Scientist: Which surface does this minibinder cover on its target, a thioesterase-like superfamily protein from Brucella?

The target sequence is MGHVNNAVYLRWVQEAVISYWQAKSSIENQAQLLWVALKHEISYHAPLFLNDSVEALVTATGMKGSRAFFTTTIKRSDDVATEVNSSWCCVDAETRRPRRIDENIARIFLPG

The starting binder is NITLKEVIAEIAEKIRSTPSAQDVFETTDLLAQRLHDQGKPVKVVMEPDDERIVSVKITYDGETLTAKGKLAPPNN

A model of the two together, with the target as the first chain:
Amino acid sequence: MGHVNNAVYLRWVQEAVISYWQAKSSIENQAQLLWVALKHEISYHAPLFLNDSVEALVTATGMKGSRAFFTTTIKRSDDVATEVNSSWCCVDAETRRPRRIDENIARIFLPG
Amino acid sequence: NITLKEVIAEIAEKIRSTPSAQDVFETTDLLAQRLHDQGKPVKVVMEPDDERIVSVKITYDGETLTAKGKLAPPNN
Repeated sequence: MGHVNNAVYLRWVQEAVISYWQAKSSIENQAQLLWVALKHEISYHAPLFLNDSVEALVTATGMKGSRAFFTTTIKRSDDVATEVNSSWCCVDAETRRPRRIDENIARIFLPG
Repeated sequence: NITLKEVIAEIAEKIRSTPSAQDVFETTDLLAQRLHDQGKPVKVVMEPDDERIVSVKITYDGETLTAKGKLAPPNN
């Protein structure tokens, strides 16, 4: 009955990816690079209730060329409530054209 | 109850009435949750194809429908 009933899932995913980038990247990186969401696939498995304990786990799953791929799992306790697979494009901030993700940038999302 | 056909029609209208892809995404998420409240699995795929075209595909209980269209012009 007390479902979370707004567009929280997609906003959480987008905010998590961008916040991580802003927290871990240099000022120079942020001046030169932008990230644009290309595609989201959302699978709704179970509803979230207002009093549920909720975790969102974002994992970078790969990078190829100018694209980065993420899986976000939104859990209610031990159960997966929602799964989001998304792709993003690295874009040059000045030209607004796709820009290859080099190794230094990839390490920001794929740390050991 | 709400049907997949009604949801897709509402999303298609939303695409045409807003300059914001985010408005479409938020509307889609809300409607997908209403479908999911009816007890069947829901999957949503949404993406912009270019700057002003948005595509939203929803699979509900094995049926798939798509809303695709051009966002309203932005106000300058």

Colleague: It covers a loop and helix near the target's N-terminus, plus the strand from Ala37 to Tyr44 and the loop beyond. The binder's first strand pairs with that strand, and its second helix lies alongside, over target Tyr9, Leu10 and Tyr44. All structures and outcomes here are computed, and none has been checked by experiment.

Scientist: The starting binder is our parent sequence until a candidate beats it. What about E47A, where the binder's strand glutamate rests against target Lys39?

Colleague: That swap is predicted to boost binding, so it carries forward. Alanine still touches Lys39, while binder Val45 no longer does. The glutamate had no salt bridge to lose, but the contacts don't explain the gain.

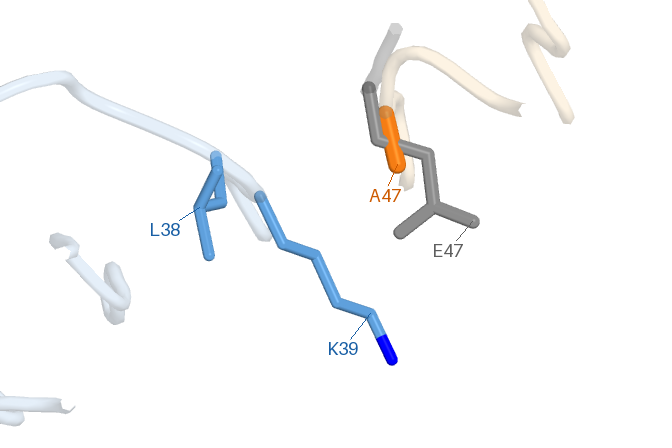
E47A beside target Leu38 and Lys39, with the old side chain gray, the new one orange and target residues blue. Here and below, any dashes link polar atoms that lie close in one sampled model; the text counts only contacts that most of the models share.

Scientist: In the binder's helix, Glu26 touches target Val8 and forms a salt bridge with Arg11. How does E26L fare?

Colleague: It comes out behind in the prediction. Leucine lies against target Val8, Leu10 and Arg11, but that nonpolar contact apparently cannot replace the charge pairing.

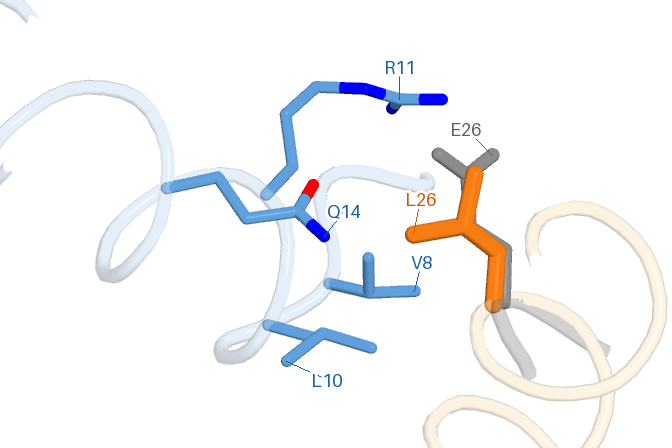
E26L with target Val8, Leu10, Arg11 and Gln14.

Scientist: Consider Q22E/D37S/V42Q/K43A. Binder Gln22 hydrogen-bonds to target Gln14, and Val42 pairs with Tyr44 through the backbone and sits against it. Binder Asp37 grazes target His3 and Pro47, and Lys43 grazes Glu41 through Ser43.

Colleague: This candidate falls far behind in the prediction, with no reliable placement on the target. Losing a nonpolar neighbor of target Tyr44 may matter, but no swap can be singled out.

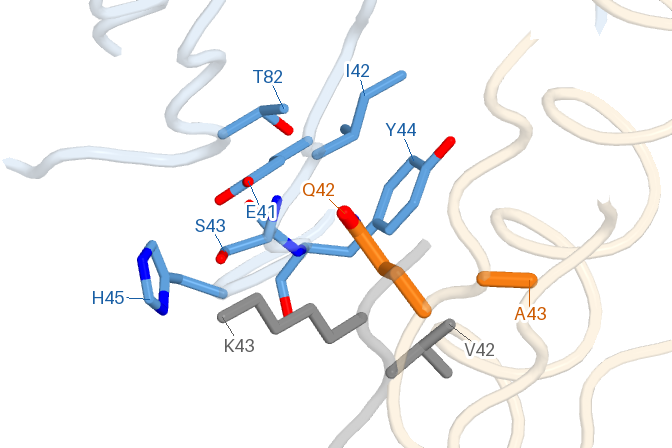
V42Q/K43A overlaid on the parent's pose, near target Glu41, Ile42, Ser43 and Tyr44.

Scientist: And V45E? That valine on the binder's strand leans on target Glu41.

Colleague: It is predicted to diminish binding sharply. The glutamate forms a salt bridge with target Lys39 but also sits close to Glu41. Repulsion between the acids, and the loss of a strand-favoring valine, probably outweigh the new pairing.

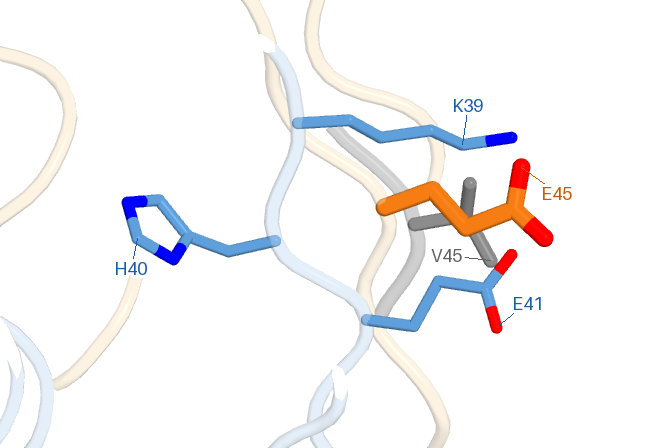
V45E with target Lys39, His40 and Glu41.

Scientist: Take A32S/Q33F/V42L/K43Q. Binder Ala32, Gln33 and Val42 all touch target Tyr44, with Val42 also bonding to its backbone. Gln33 additionally meets target Tyr9 and hydrogen-bonds to Ala7's backbone, while binder Lys43 only brushes the target strand.

Colleague: The prediction puts it far behind and yields no trustworthy complex. Reshaping so much around Tyr44 may spoil the fit, though the individual effects are unknown.

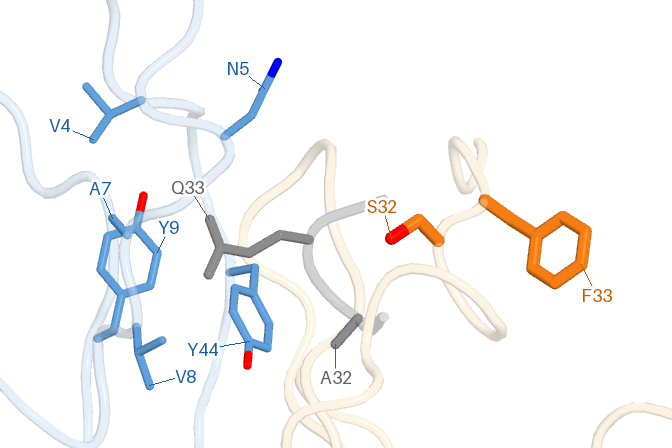
Q33F/A32S overlaid on the parent's pose, near target Ala7, Tyr9 and Tyr44.

Scientist: What does E26T do to the binder position that meets target Val8 and Arg11?

Colleague: It diminishes predicted binding. Threonine touches only target Ala7, and seems too short and neutral to do glutamate's job.

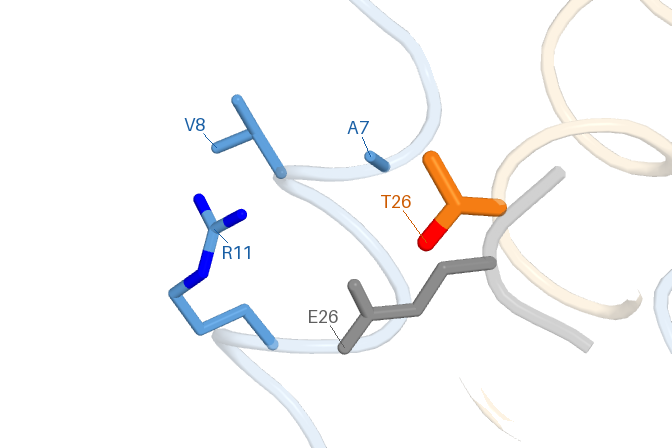
E26T with target Ala7, Val8 and Arg11.

Scientist: How about Q33W alone? The binder's glutamine bonds to target Ala7's backbone and lies against Tyr9 and Tyr44.

Colleague: Predicted binding is essentially unchanged, and the parent sequence stays. Tryptophan contacts target His3, Tyr44, Ala46 and Pro47. Elsewhere, binder Glu26 loses its salt bridge and gains a hydrogen bond with target Asn5, among other shifts. The gains and losses may simply cancel.

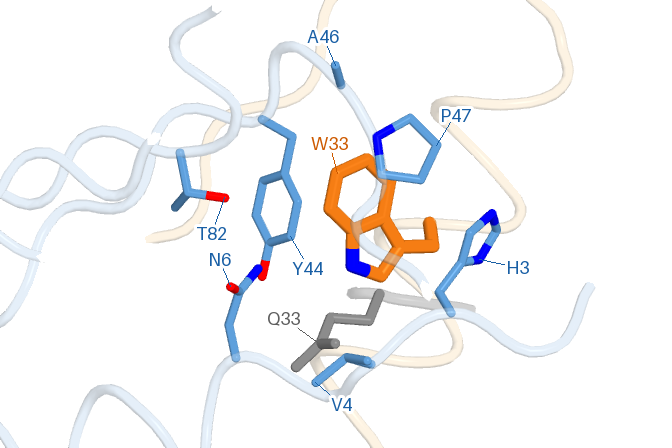
Q33W with target His3, Tyr44, Ala46 and Pro47.

Scientist: Binder Asp29, in the helix, touches target Val8 and Tyr9 and hydrogen-bonds to Tyr44 and the backbone of Tyr9 and Leu10. What happens with D29I?

Colleague: A steep drop in binding is predicted, and the binder finds no dependable position. Backbone NH groups at the start of a helix welcome a carboxylate, so aspartate probably caps the target helix. Isoleucine's side chain cannot accept those bonds.

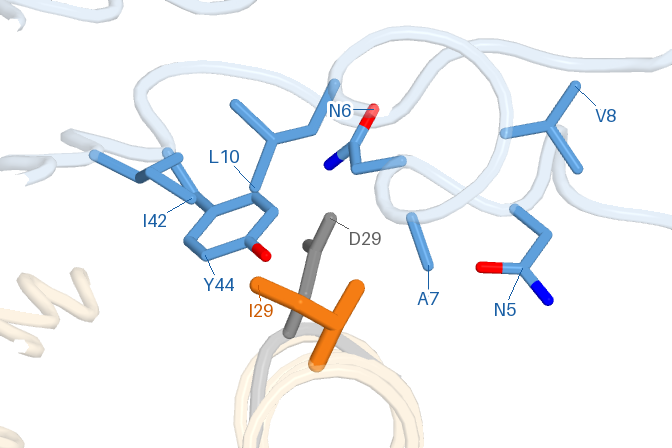
D29I with target Val8, Leu10, Ile42 and Tyr44.

Scientist: And D29F, putting a ring where that aspartate bonds to target Tyr9, Leu10 and Tyr44?

Colleague: It lands far behind in the prediction, also without a credible pose. Aromatic neighbors apparently don't make up for the missing hydrogen-bond acceptor.

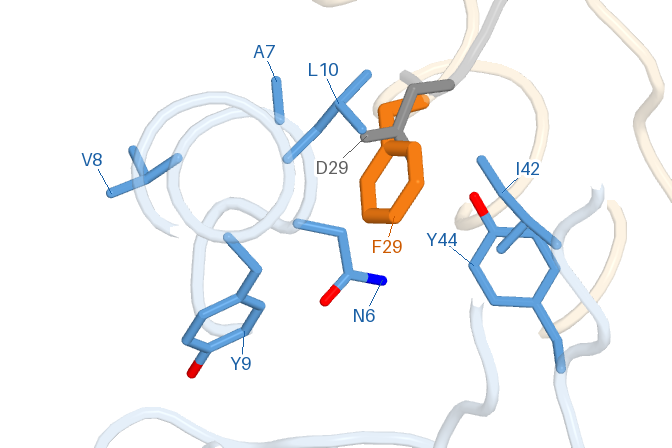
D29F with target Tyr9, Leu10, Ile42 and Tyr44.

Scientist: E26D shortens the binder glutamate that reaches target Val8 and Arg11. Where does it land?

Colleague: Behind the parent sequence in the prediction. Aspartate keeps the salt bridge but loses Val8. Taken with leucine and threonine, this suggests the position benefits from both glutamate's charge and its length.

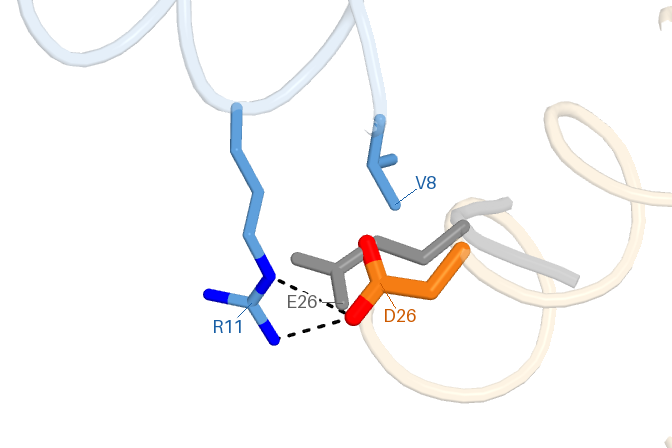
E26D with target Val8 and Arg11.

Scientist: Phe25 in the binder's helix makes only glancing contact with target Leu10. What about F25Q?

Colleague: That swap is predicted to diminish binding greatly, leaving the docking uncertain. So light a contact doesn't explain it. The ring might support the binder's own fold or shelter the interface from water.

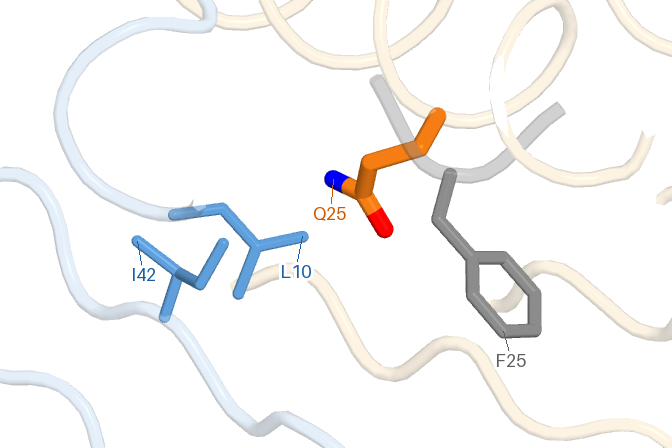
F25Q with target Leu10 and Ile42.

Scientist: Q22E/E26G/L30M/Q33M alters the binder's helix. On the target, these positions meet Gln14, then Val8 and Arg11, then Asn6 and Val8, and then Ala7, Tyr9 and Tyr44, respectively.

Colleague: The candidate comes out far behind in the prediction. Binder Glu22, Gly26 and Met30 hold no lasting contact, Met33 touches target His3 and Tyr44, and binder Asp29 loses its bond to target Leu10. The helix seems to loosen its grip, though the swaps can't be separated.

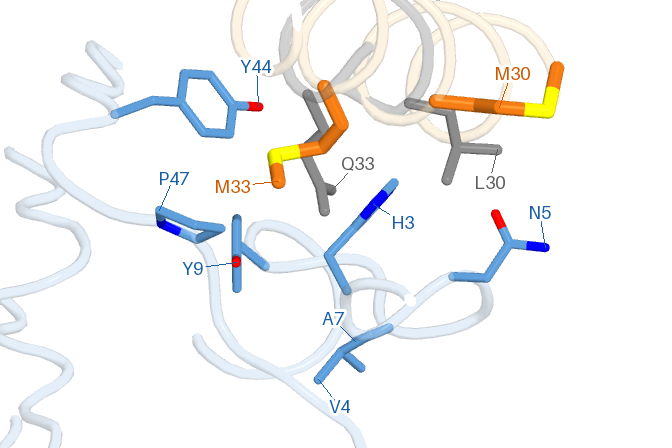
Q33M/L30M with target His3, Ala7, Tyr9 and Tyr44.

Scientist: At the end of the binder's strand, Pro48 rests on target Leu38. How does P48V do?

Colleague: It is predicted to boost binding substantially and joins E47A in the parent sequence. Valine keeps the contact and adds a backbone hydrogen bond with Leu38. Proline has no backbone NH, so replacing it likely lets the strand pairing extend. Binder Phe25 also reaches target His40, while binder Gln22 loses its bond to Gln14.

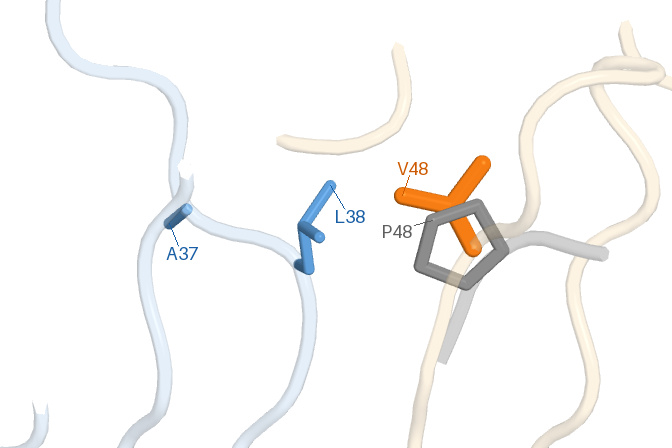
P48V with target Ala37 and Leu38.

Scientist: In this parent, binder Asp29 still bonds to target Tyr44 and the backbone of Tyr9 and Leu10. What does D29G give?

Colleague: A large loss of predicted binding. Glycine merely skims target Asn6, Ala7 and Tyr44, and neighboring helix contacts shift. Since small and bulky replacements both fare badly, the missing carboxylate is a likelier common cause than crowding.

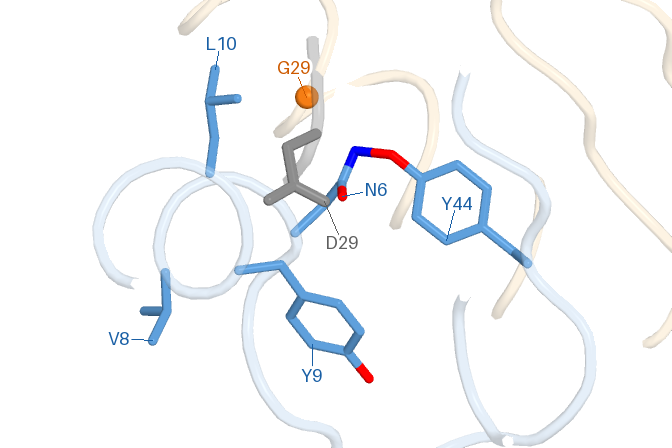
D29G with target Asn6, Tyr9, Leu10 and Tyr44.

Scientist: Now D29W/D37L/V44G/M46Y. Binder Asp29 holds those same bonds, and Asp37 touches target His3. Binder Val44 and Met46 pair with the backbone of target Ile42 and His40, with Val44 against Tyr44 and Met46 against Leu10 and His40.

Colleague: It trails far behind in the prediction, with no convincing arrangement of the chains. Losing Asp29 could be enough, judging by the single swaps, and glycine may also destabilize the strand.

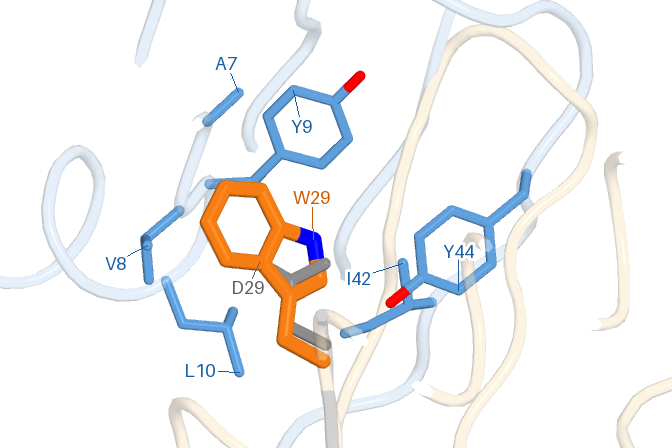
D29W overlaid on the parent's pose, near target Tyr9, Leu10 and Tyr44.

Scientist: Binder Lys43, on the strand, currently forms a salt bridge with target Glu41. What about K43H?

Colleague: The prediction is about level, so the parent sequence stands. Histidine touches Glu41 and hydrogen-bonds to it, which apparently serves as well as the salt bridge.

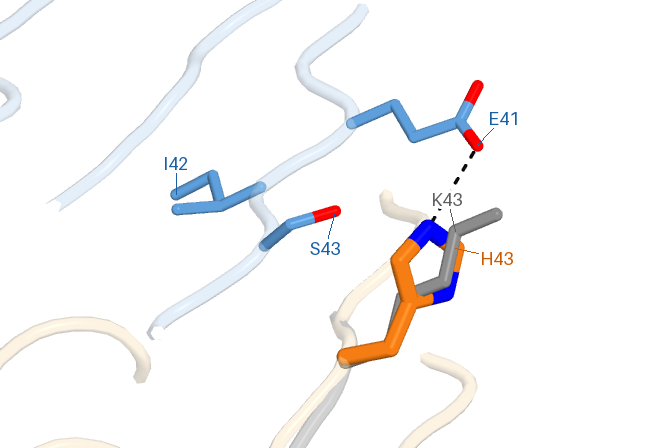
K43H with target Glu41, Ile42 and Ser43.

Scientist: And H36N/D37A/K43H/S55T? Binder His36 bonds to target Tyr44's backbone and touches Tyr44, His45 and Ala46. Binder Asp37 meets target His3, Lys43 pairs with Glu41, and Ser55, on the second strand, has no persistent target contact.

Colleague: This one comes out ahead in the prediction and becomes the parent sequence. Asn36 sits against target Tyr44, Ala46 and Pro47, Ala37 grazes Val4 and Pro47, and Thr55 stays clear. His43 hydrogen-bonds to target Glu41, Ser43 and Ile42's backbone, and binder Gln33 gains a bond to Tyr9. Those bonds may help, but K43H alone made little difference, so no single swap earns the credit.

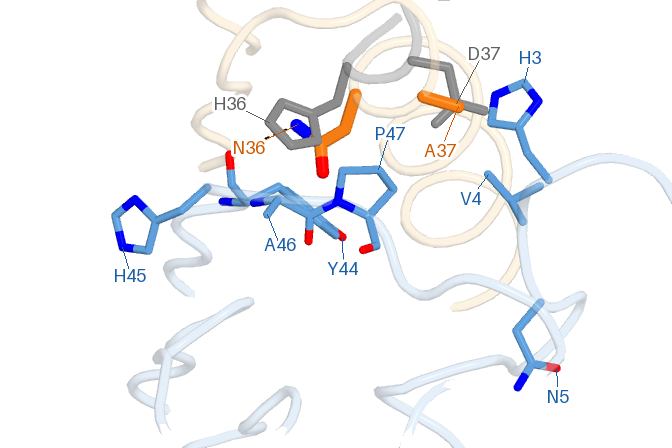
H36N/D37A with target Val4, Tyr44, Ala46 and Pro47.

Scientist: What if A37L enlarges that binder alanine, which grazes target Val4 and Pro47?

Colleague: Predicted binding hardly moves, and alanine stays. Leucine contacts target Val4, Pro47 and Phe49, but binder Asn36 loses Pro47, perhaps offsetting the gain.

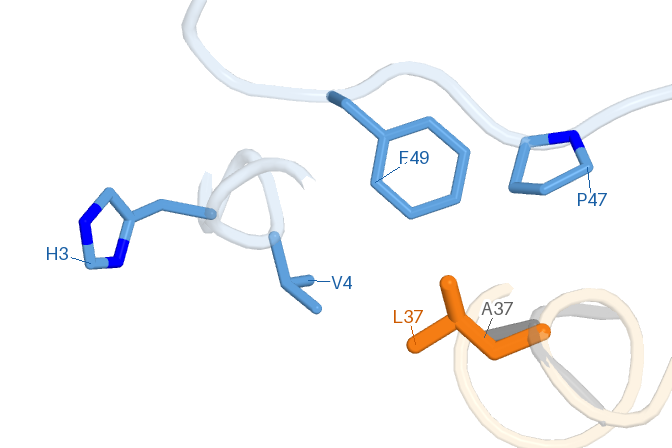
A37L with target Val4, Pro47 and Phe49.

Scientist: Which design is best overall?

Colleague: The one carrying H36N/D37A/K43H/E47A/P48V/S55T. It comes out far ahead of the start in the prediction, with a confidently modelled interface.

Its sequence is NITLKEVIAEIAEKIRSTPSAQDVFETTDLLAQRLNAQGKPVHVVMAVDDERIVTVKITYDGETLTAKGKLAPPNN

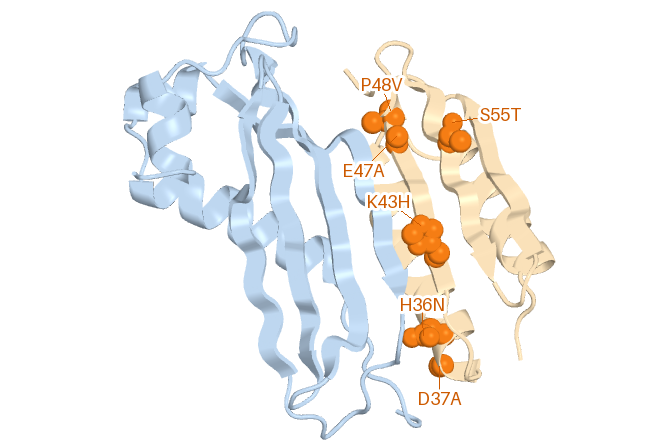
The final complex, with the target pale blue, the binder pale orange and side chains that differ from the start as orange spheres.

Scientist: So what does this target want from a binder?

Colleague: The predictions favor a continuous strand, with binder Val42, Val44, Met46 and Val48 bonding to the backbone of target Tyr44, Ile42, His40 and Leu38, respectively. Along the binder's strand, alanine suits position 47, and either lysine or histidine at 43 can face target Glu41.

On the binder's helix, they favor Asp29 for the backbone of target Tyr9 and Leu10 and for Tyr44, Glu26 for target Val8 and Arg11, and phenylalanine at 25. Binder Ala32, Gln33 and Asn36 help surround target Tyr44. Positions 33 and 37 tolerate larger side chains without a predicted gain.

The changes to avoid, by these predictions, are proline at binder position 48, an acid at 45 beside target Glu41, a polar replacement for Phe25, a shorter or uncharged residue at 26, and any loss of the carboxylate at 29.